An isoleucine on one strand of the target sits where all three binding loops of a nanobody meet, in a site otherwise rich in tyrosines and charged side chains. The target is an archaeal Phage-Barnase-EndoU-ColicinE5/D-RelE like nuclease 2 domain-containing protein, possibly just one domain of it.

Target sequence: MSFIFEIEDKSGRKIHLDKKQWEHIAKEHPEVNKLEYIEETLKNPLKITTYEYDDTIKYYYKYFKERKTTKYLMIIVKYLNGKGFIITAYFVRYIR

Starting nanobody: EVQLVESGGGVVQPGGSLRLSCAASGFTFSDYVMYWYRQAAGIERELIASIFNGDIPDYVDSVKGRFTISRDNSENTMYLQMNSLRAEDTGLYYCARLDFYLDDAEGGDPKEKLYWGQGTLVTVSS

Co-folded model of the target and the binder:
Amino acid sequence: MSFIFEIEDKSGRKIHLDKKQWEHIAKEHPEVNKLEYIEETLKNPLKITTYEYDDTIKYYYKYFKERKTTKYLMIIVKYLNGKGFIITAYFVRYIR
Amino acid sequence: EVQLVESGGGVVQPGGSLRLSCAASGFTFSDYVMYWYRQAAGIERELIASIFNGDIPDYVDSVKGRFTISRDNSENTMYLQMNSLRAEDTGLYYCARLDFYLDDAEGGDPKEKLYWGQGTLVTVSS
Repeated sequence: MSFIFEIEDKSGRKIHLDKKQWEHIAKEHPEVNKLEYIEETLKNPLKITTYEYDDTIKYYYKYFKERKTTKYLMIIVKYLNGKGFIITAYFVRYIR
Repeated sequence: EVQLVESGGGVVQPGGSLRLSCAASGFTFSDYVMYWYRQAAGIERELIASIFNGDIPDYVDSVKGRFTISRDNSENTMYLQMNSLRAEDTGLYYCARLDFYLDDAEGGDPKEKLYWGQGTLVTVSS
């Protein structure tokens, strides 16, 4: 598996971003234009929530005060056998 | 156009096996979180298995060890191998694609949407 990077979240779990998913994020959500935004959010999230219908999907949120309307970065991670894989990331107005 | 077409359902005895297929068109299915769901009469749909750009699918406890999800990326097709079938496995089986979106063009509420196939019927009956 070819990864752009691997990050440890606050709890020590390894979270992977592969090239395909970074290209998806960059194309569909160009405001997420620095890998540092993703790294900061995974390492020190304001809140982590769980998708109601699949408990292996987690949402990581972090506040970015410099943003005007969509101030929270949300990163969606699918966990498989203790490893995380980033599905997508984008800025949102609300935390769920 | 995004389409998901399930096939392979049928009538089988308890302890038997079936292999379901989910053929995807209009998108590359390996780019998305894909699911198998089932629905017995009179109850809500139940998530039973998922797969994403990882090595190991995830299963709910009731099917773990009996059902195996797999895929053929060259055919853009996902499979569900169902072994040791039980009467309680009877139902309409759907594959689904999970999308993430915002409900407002300027970044509203984060939402999820499932695109569904039409389903394939599995009946486990003696």

Numbering runs sequentially along each chain, not by an antibody scheme. That isoleucine is target Ile87, touched at the start by the binder's Val33 (CDR1), Phe52 (CDR2) and Phe100 (CDR3). Every structure and outcome here is computed, not measured. Each design is made from, and compared with, the best so far, which I call the parent sequence.

With valine 33 to leucine and proline 57 to aspartate, the predicted interface is better than the starting one. Leu33 rests on target Lys78 instead of Ile87. In CDR2, where proline only grazes target Leu80, aspartate lies against it and hydrogen-bonds to the backbone of target Asn81. Either mutation could be responsible, and both are carried forward.

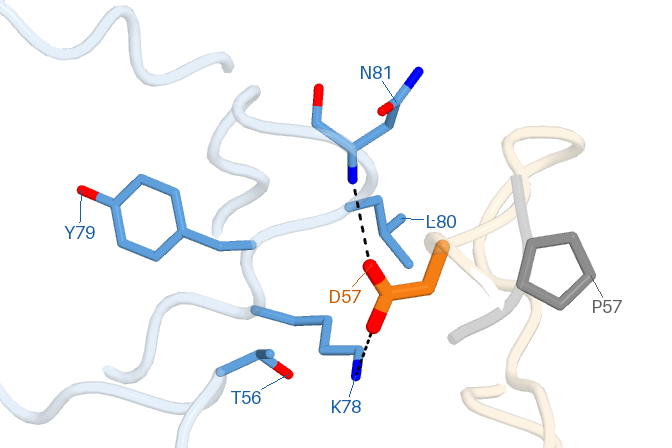
Proline 57 to aspartate near target Lys78, Leu80 and Asn81, with the old side chain gray, the new one orange and target residues blue. These views use one predicted model apiece and draw its polar contacts as dashes; the text follows the consensus of the predictions, so the two can differ.

Glycine 108 to asparagine is likely an improvement. This CDR3 glycine has no steady contact, while asparagine brushes target Thr70 and Arg93, and binder Glu112 loses a salt bridge to target Arg96. These contacts do little to explain the gain, but Asn108 joins the parent sequence.

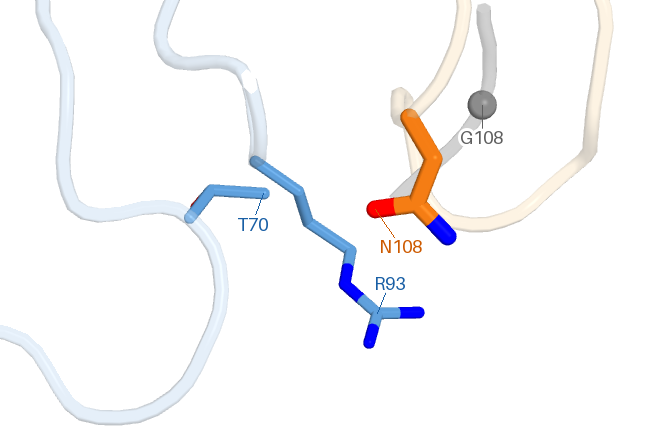
Glycine 108 to asparagine beside target Thr70 and Arg93.

Leucine 102 to glutamate with glutamate 112 to aspartate, both in CDR3, sends predicted binding far down. Glu102 still lies on target Tyr90, but puts a charge where leucine offers hydrocarbon. Asp112, one carbon shorter than glutamate, loses both the packing against target Tyr51 and the hydrogen bond to Tyr59. The pose shifts as well, and neither mutation is kept.

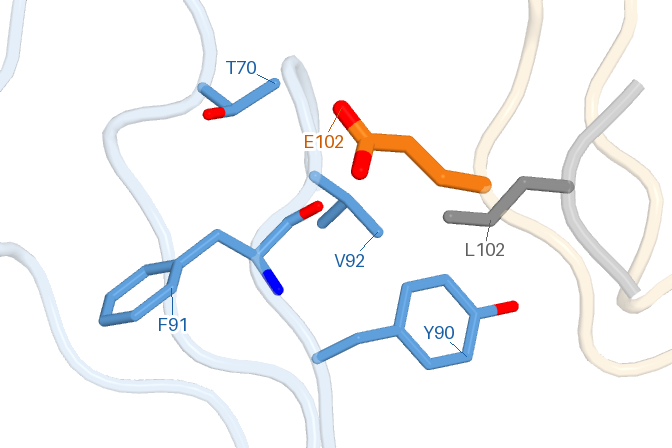
Leucine 102 to glutamate with target Thr70, Tyr90, Phe91 and Val92.

Engineered into the parent sequence, glutamate 112 to tryptophan is predicted to loosen binding. The indole lies against target Tyr51 and Tyr53, but the hydrogen bond to Tyr59 is gone. Extra aromatic surface seems a poor trade for a carboxylate that reaches this hydroxyl, and glutamate stays.

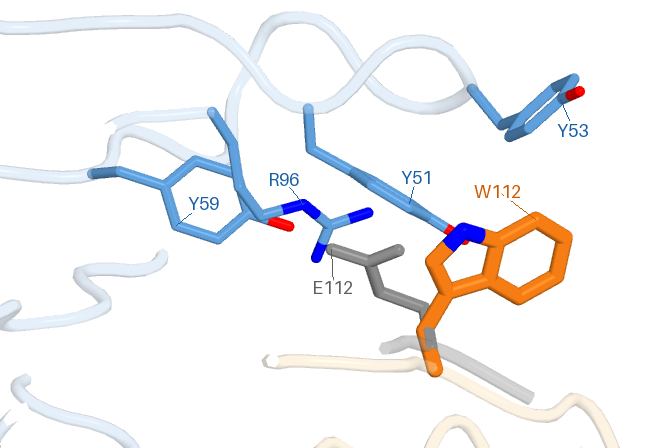
Glutamate 112 to tryptophan among target Tyr51, Tyr53, Tyr59 and Arg96.

The design with phenylalanine 29 to serine and alanine 105 to glutamate is modelled as binding more tightly than the parent sequence. Neither position, in CDR1 and CDR3 respectively, has a steady target contact before or after, so the effect is probably indirect. Binder Ser30 gains a hydrogen bond to target Glu28, binder Asp31 trades its salt bridge with target Lys20 for a hydrogen bond to His24, and binder Tyr35 lets go of target Asp54. Both mutations go forward.

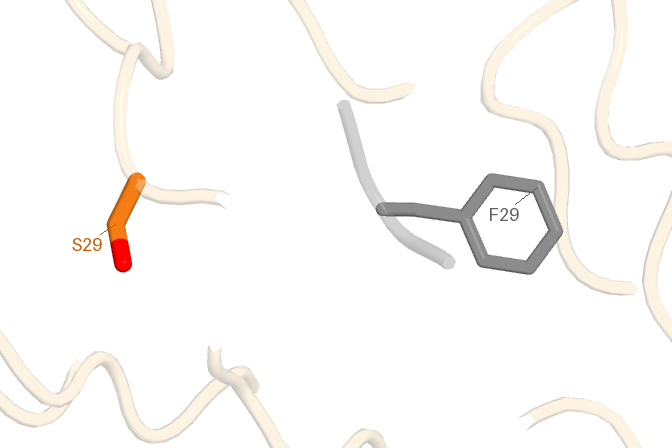
Phenylalanine 29 to serine, with the old binder laid onto the new pose and no target residue close enough to draw.

Swap in phenylalanine 52 to glutamine and phenylalanine 100 to aspartate, and the expected result is a far weaker binder. In the parent sequence, Phe52 covers target Lys78, Leu80, Phe85 and Ile87, while Phe100 sits among target Ile57, Tyr59, Ile76 and Ile87. The variant cannot be placed reliably, so its contacts are unknown. Presumably these largely greasy patches suit polar replacements badly, and both rings stay.

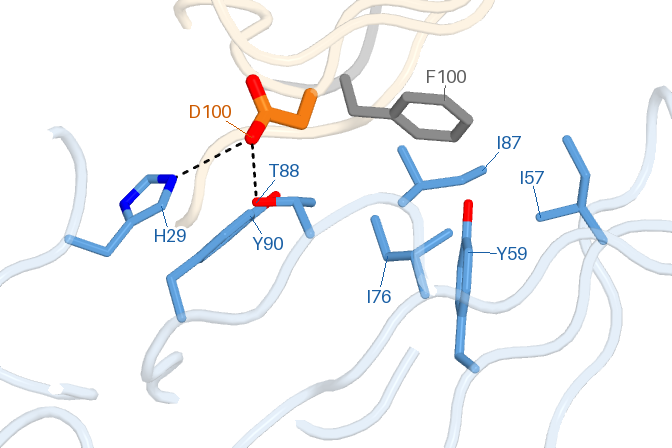
Phenylalanine 100 to aspartate, with target residues including Ile57, Tyr59, Ile76 and Ile87.

For leucine 102 to tryptophan with aspartate 109 to tyrosine, the computed interface is worse than that of the parent sequence. Both CDR3 side chains reach further: Trp102 adds target His29 to Tyr90, and Tyr109 adds target Arg96 to Tyr94. But binder Ser30 leaves target Glu28, so the added bulk may unsettle the fit elsewhere. The pair is dropped.

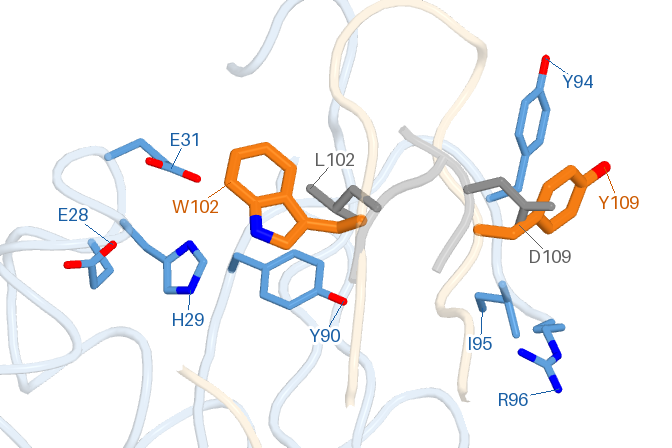
Leucine 102 to tryptophan and aspartate 109 to tyrosine near target His29, Tyr90, Tyr94 and Arg96.

Aspartate 31 to serine with tyrosine 101 to isoleucine is likely a large setback. Binder Asp31 hydrogen-bonds to target His24, His29 and Thr88, whereas serine merely rests against Thr88. Position 101, in CDR3, only skims the target with either side chain. I suspect the lost polar network, though the two mutations are not separated, and the parent sequence stands.

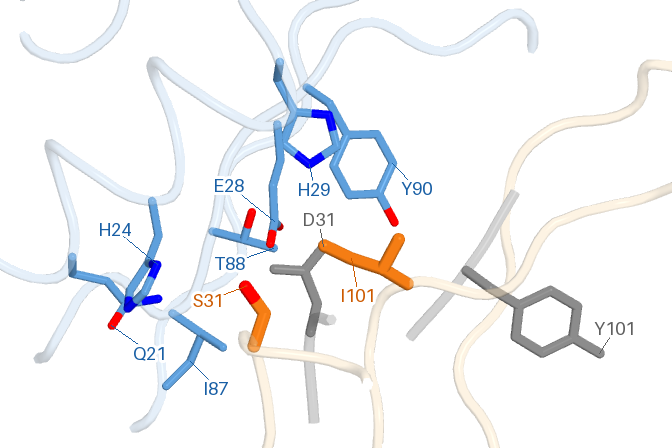
Aspartate 31 to serine and tyrosine 101 to isoleucine with target His24, Glu28, His29, Thr88 and Tyr90.

Reverting leucine 33 to valine and asparagine 108 to glycine leaves predicted binding flat. Val33 keeps the contact with target Lys78 and adds Ile87. Gly108 gives up asparagine's packing against target Thr70 for a backbone-to-backbone hydrogen bond with Arg93. In this background the two arrangements seem interchangeable, and Leu33 and Asn108 remain.

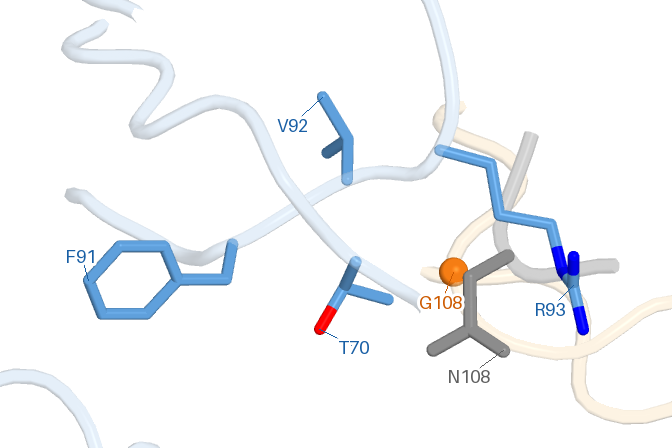
Asparagine 108 to glycine beside target Thr70, Phe91, Val92 and Arg93.

Built into the parent sequence, leucine 98 to asparagine and aspartate 109 to arginine greatly loosen modelled binding. Both CDR3 positions keep their partners, target Tyr51 and Tyr94 respectively, and Asn98 even adds a hydrogen bond to Tyr51. The cost may lie in losing nonpolar surface, or in bringing a positive charge near target Arg93 and Arg96. Neither mutation is retained.

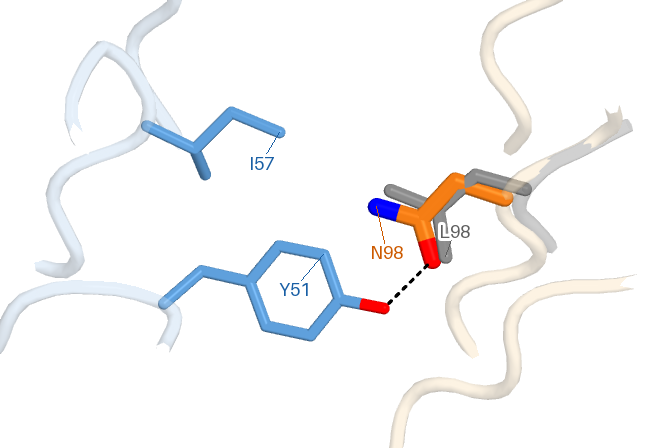
Leucine 98 to asparagine with target Tyr51 and Ile57.

The design with aspartate 31 to tyrosine and proline 110 to glutamate is predicted to bind far less tightly. Tyr31 finds hydrogen bonds to target Glu28 and the His24 backbone, but loses those to His29 and Thr88. In CDR3, Glu110 keeps the backbone hydrogen bond to target Arg96 while giving up proline's packing against Met74, Val92 and Arg96. Either loss could outweigh the new contacts, and the design is set aside.

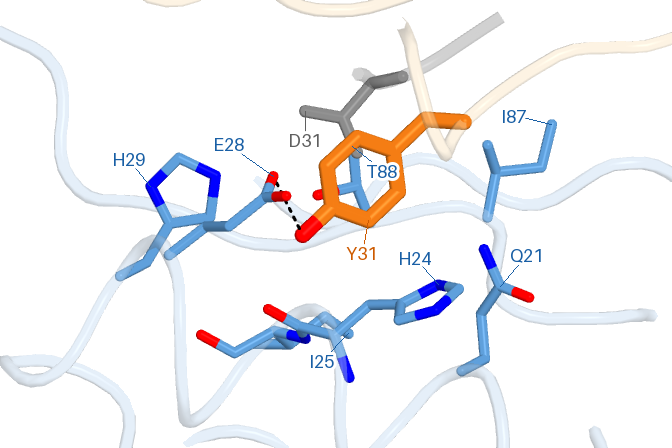
Aspartate 31 to tyrosine among target His24, Glu28, His29, Ile87 and Thr88.

Change asparagine 53 to histidine and the nanobody ends up a weaker binder in the prediction. This CDR2 asparagine fits against target Gln21 and Ile87 and hydrogen-bonds to the Ile86 backbone. Histidine instead lies against target Lys20 and Gln21, bonding to the latter. The small amide probably suits the strand's backbone better than a ring does, and it stays.

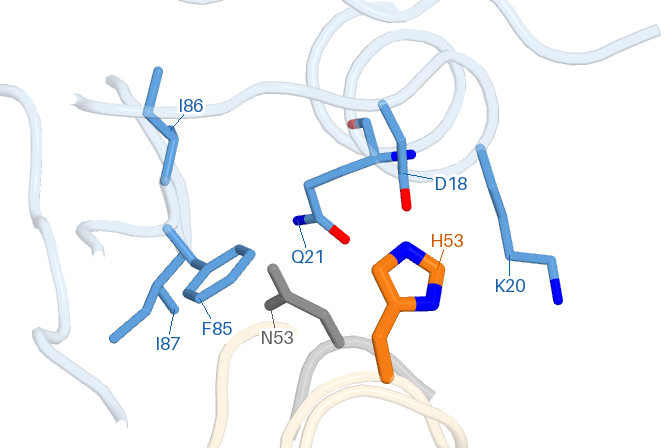
Asparagine 53 to histidine near target Lys20, Gln21, Ile86 and Ile87.

With aspartate 55 to glutamate and asparagine 108 to glycine, the predicted interface is about equal to that of the parent sequence. In CDR2, the longer acid exchanges a salt bridge to target Lys20 for contact with Met1 and Phe85. Gly108 again leaves target Thr70 and bonds to the Arg93 backbone. The salt bridge looks replaceable, but the parent sequence is unchanged.

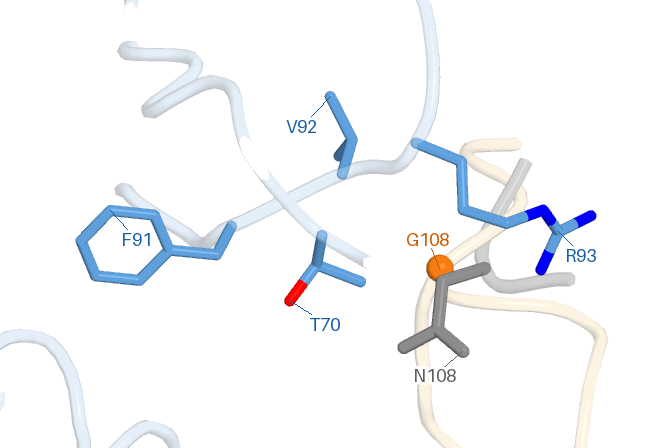
Asparagine 108 to glycine in this design, with target Thr70, Phe91, Val92 and Arg93.

Proline 110 to alanine is likely a wash. Alanine loses the packing against target Val92 and Arg96, yet holds on to Met74 and to the backbone hydrogen bond with Arg96. A small nonpolar side chain appears sufficient here, although proline is retained.

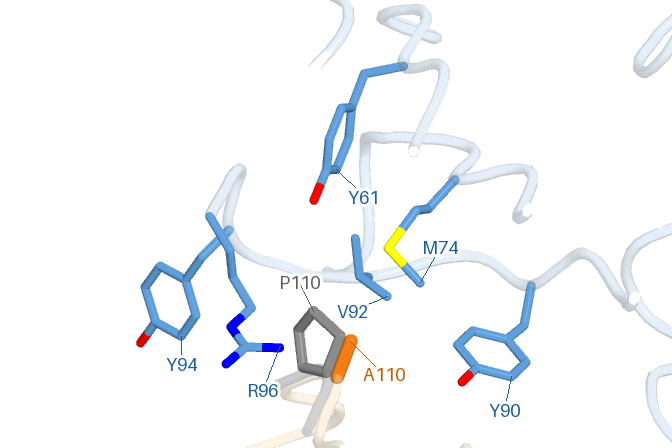
Proline 110 to alanine, with target residues including Met74, Val92 and Arg96.

Returning aspartate 57 to proline and glutamate 105 to alanine takes predicted binding down. Binder Asp57 by now only grazes target Leu80, proline has no steady contact, and position 105 has none either way. Direct contacts therefore explain little; loop shape or the removal of two negative charges may matter. Both acids stay.

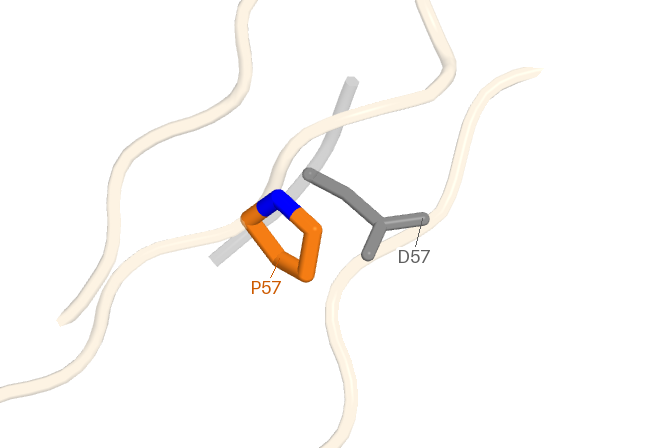
Aspartate 57 to proline, with no target residue near enough to draw.

Introduced together, aspartate 31 to leucine and phenylalanine 52 to isoleucine are expected to loosen binding sharply. Leu31 touches target Ile87 and Thr88, but its side chain cannot supply aspartate's hydrogen bonds. Ile52 keeps target Lys78, Leu80 and Phe85 but falls short of Ile87. Both losses plausibly contribute, and the design is discarded.

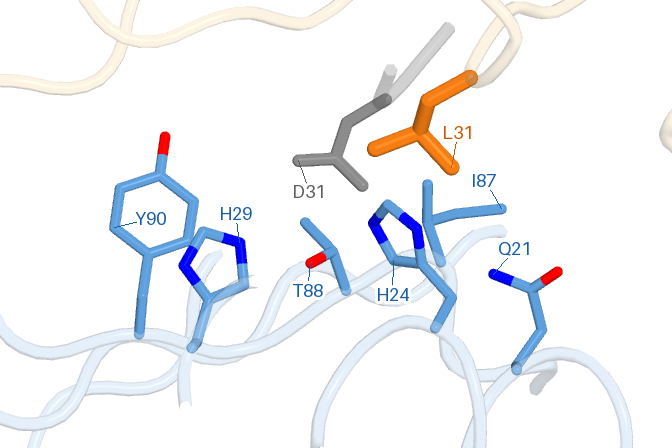
Aspartate 31 to leucine near target His24, His29, Ile87 and Thr88.

The design with asparagine 53 to leucine and leucine 102 to valine is computed to bind far less tightly than the parent sequence. Leu53 lies against target Gln21, Phe85 and Ile87 but, like histidine, lacks the bond to the Ile86 backbone. Val102 still touches target Tyr90, with a shorter side chain. The missing hydrogen bond is a reasonable suspect, though valine may share the cost, and neither is kept.

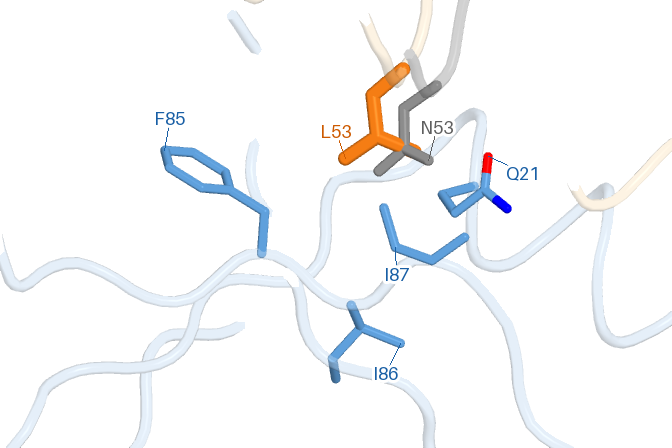
Asparagine 53 to leucine with target Gln21, Phe85, Ile86 and Ile87.

The best design overall carries phenylalanine 29 to serine, valine 33 to leucine, proline 57 to aspartate, alanine 105 to glutamate and glycine 108 to asparagine. It is predicted to be far better than the start, and its interface is modelled with confidence.

Final sequence: EVQLVESGGGVVQPGGSLRLSCAASGFTSSDYLMYWYRQAAGIERELIASIFNGDIDDYVDSVKGRFTISRDNSENTMYLQMNSLRAEDTGLYYCARLDFYLDDEEGNDPKEKLYWGQGTLVTVSS

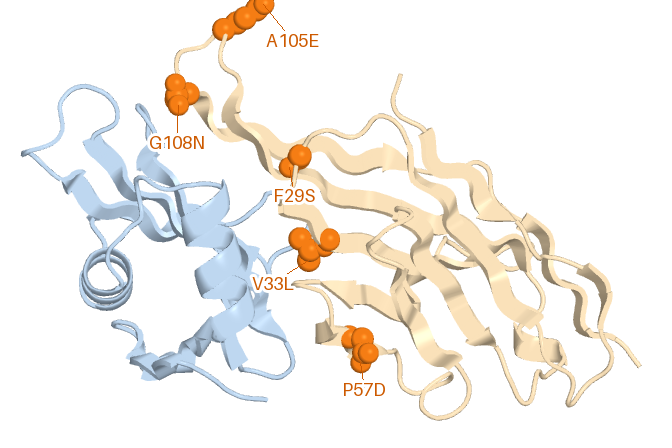
The whole final complex, with the target pale blue, the binder pale orange and side chains that differ from the start as orange spheres.

Against this target, the predictions favor a nonpolar center with closely fitted polar contacts around it. Binder Phe52 and Phe100 cover the strands around target Ile87, with leucines at 98 and 102 against target Tyr51 and Tyr90, though the evidence for all four comes from paired mutations. Around them, the favored binder residues are Asp31 for target His24, His29 and Thr88, Asn53 for the target Ile86 backbone, and Glu112, long enough to reach target Tyr59. Single mutations support the last two.

There is more freedom at binder position 110, where proline or alanine serves against target Met74, and in the final background at 33, 55 and 108. Ser29, Asp57 and Glu105 belong to favored combinations despite little direct contact. The predictions argue against making the central rings polar, removing the acids at 57 and 105 together, or trading the hydrogen bonds at 31, 53 and 112 for bulk, even when the larger side chain touches more of the target.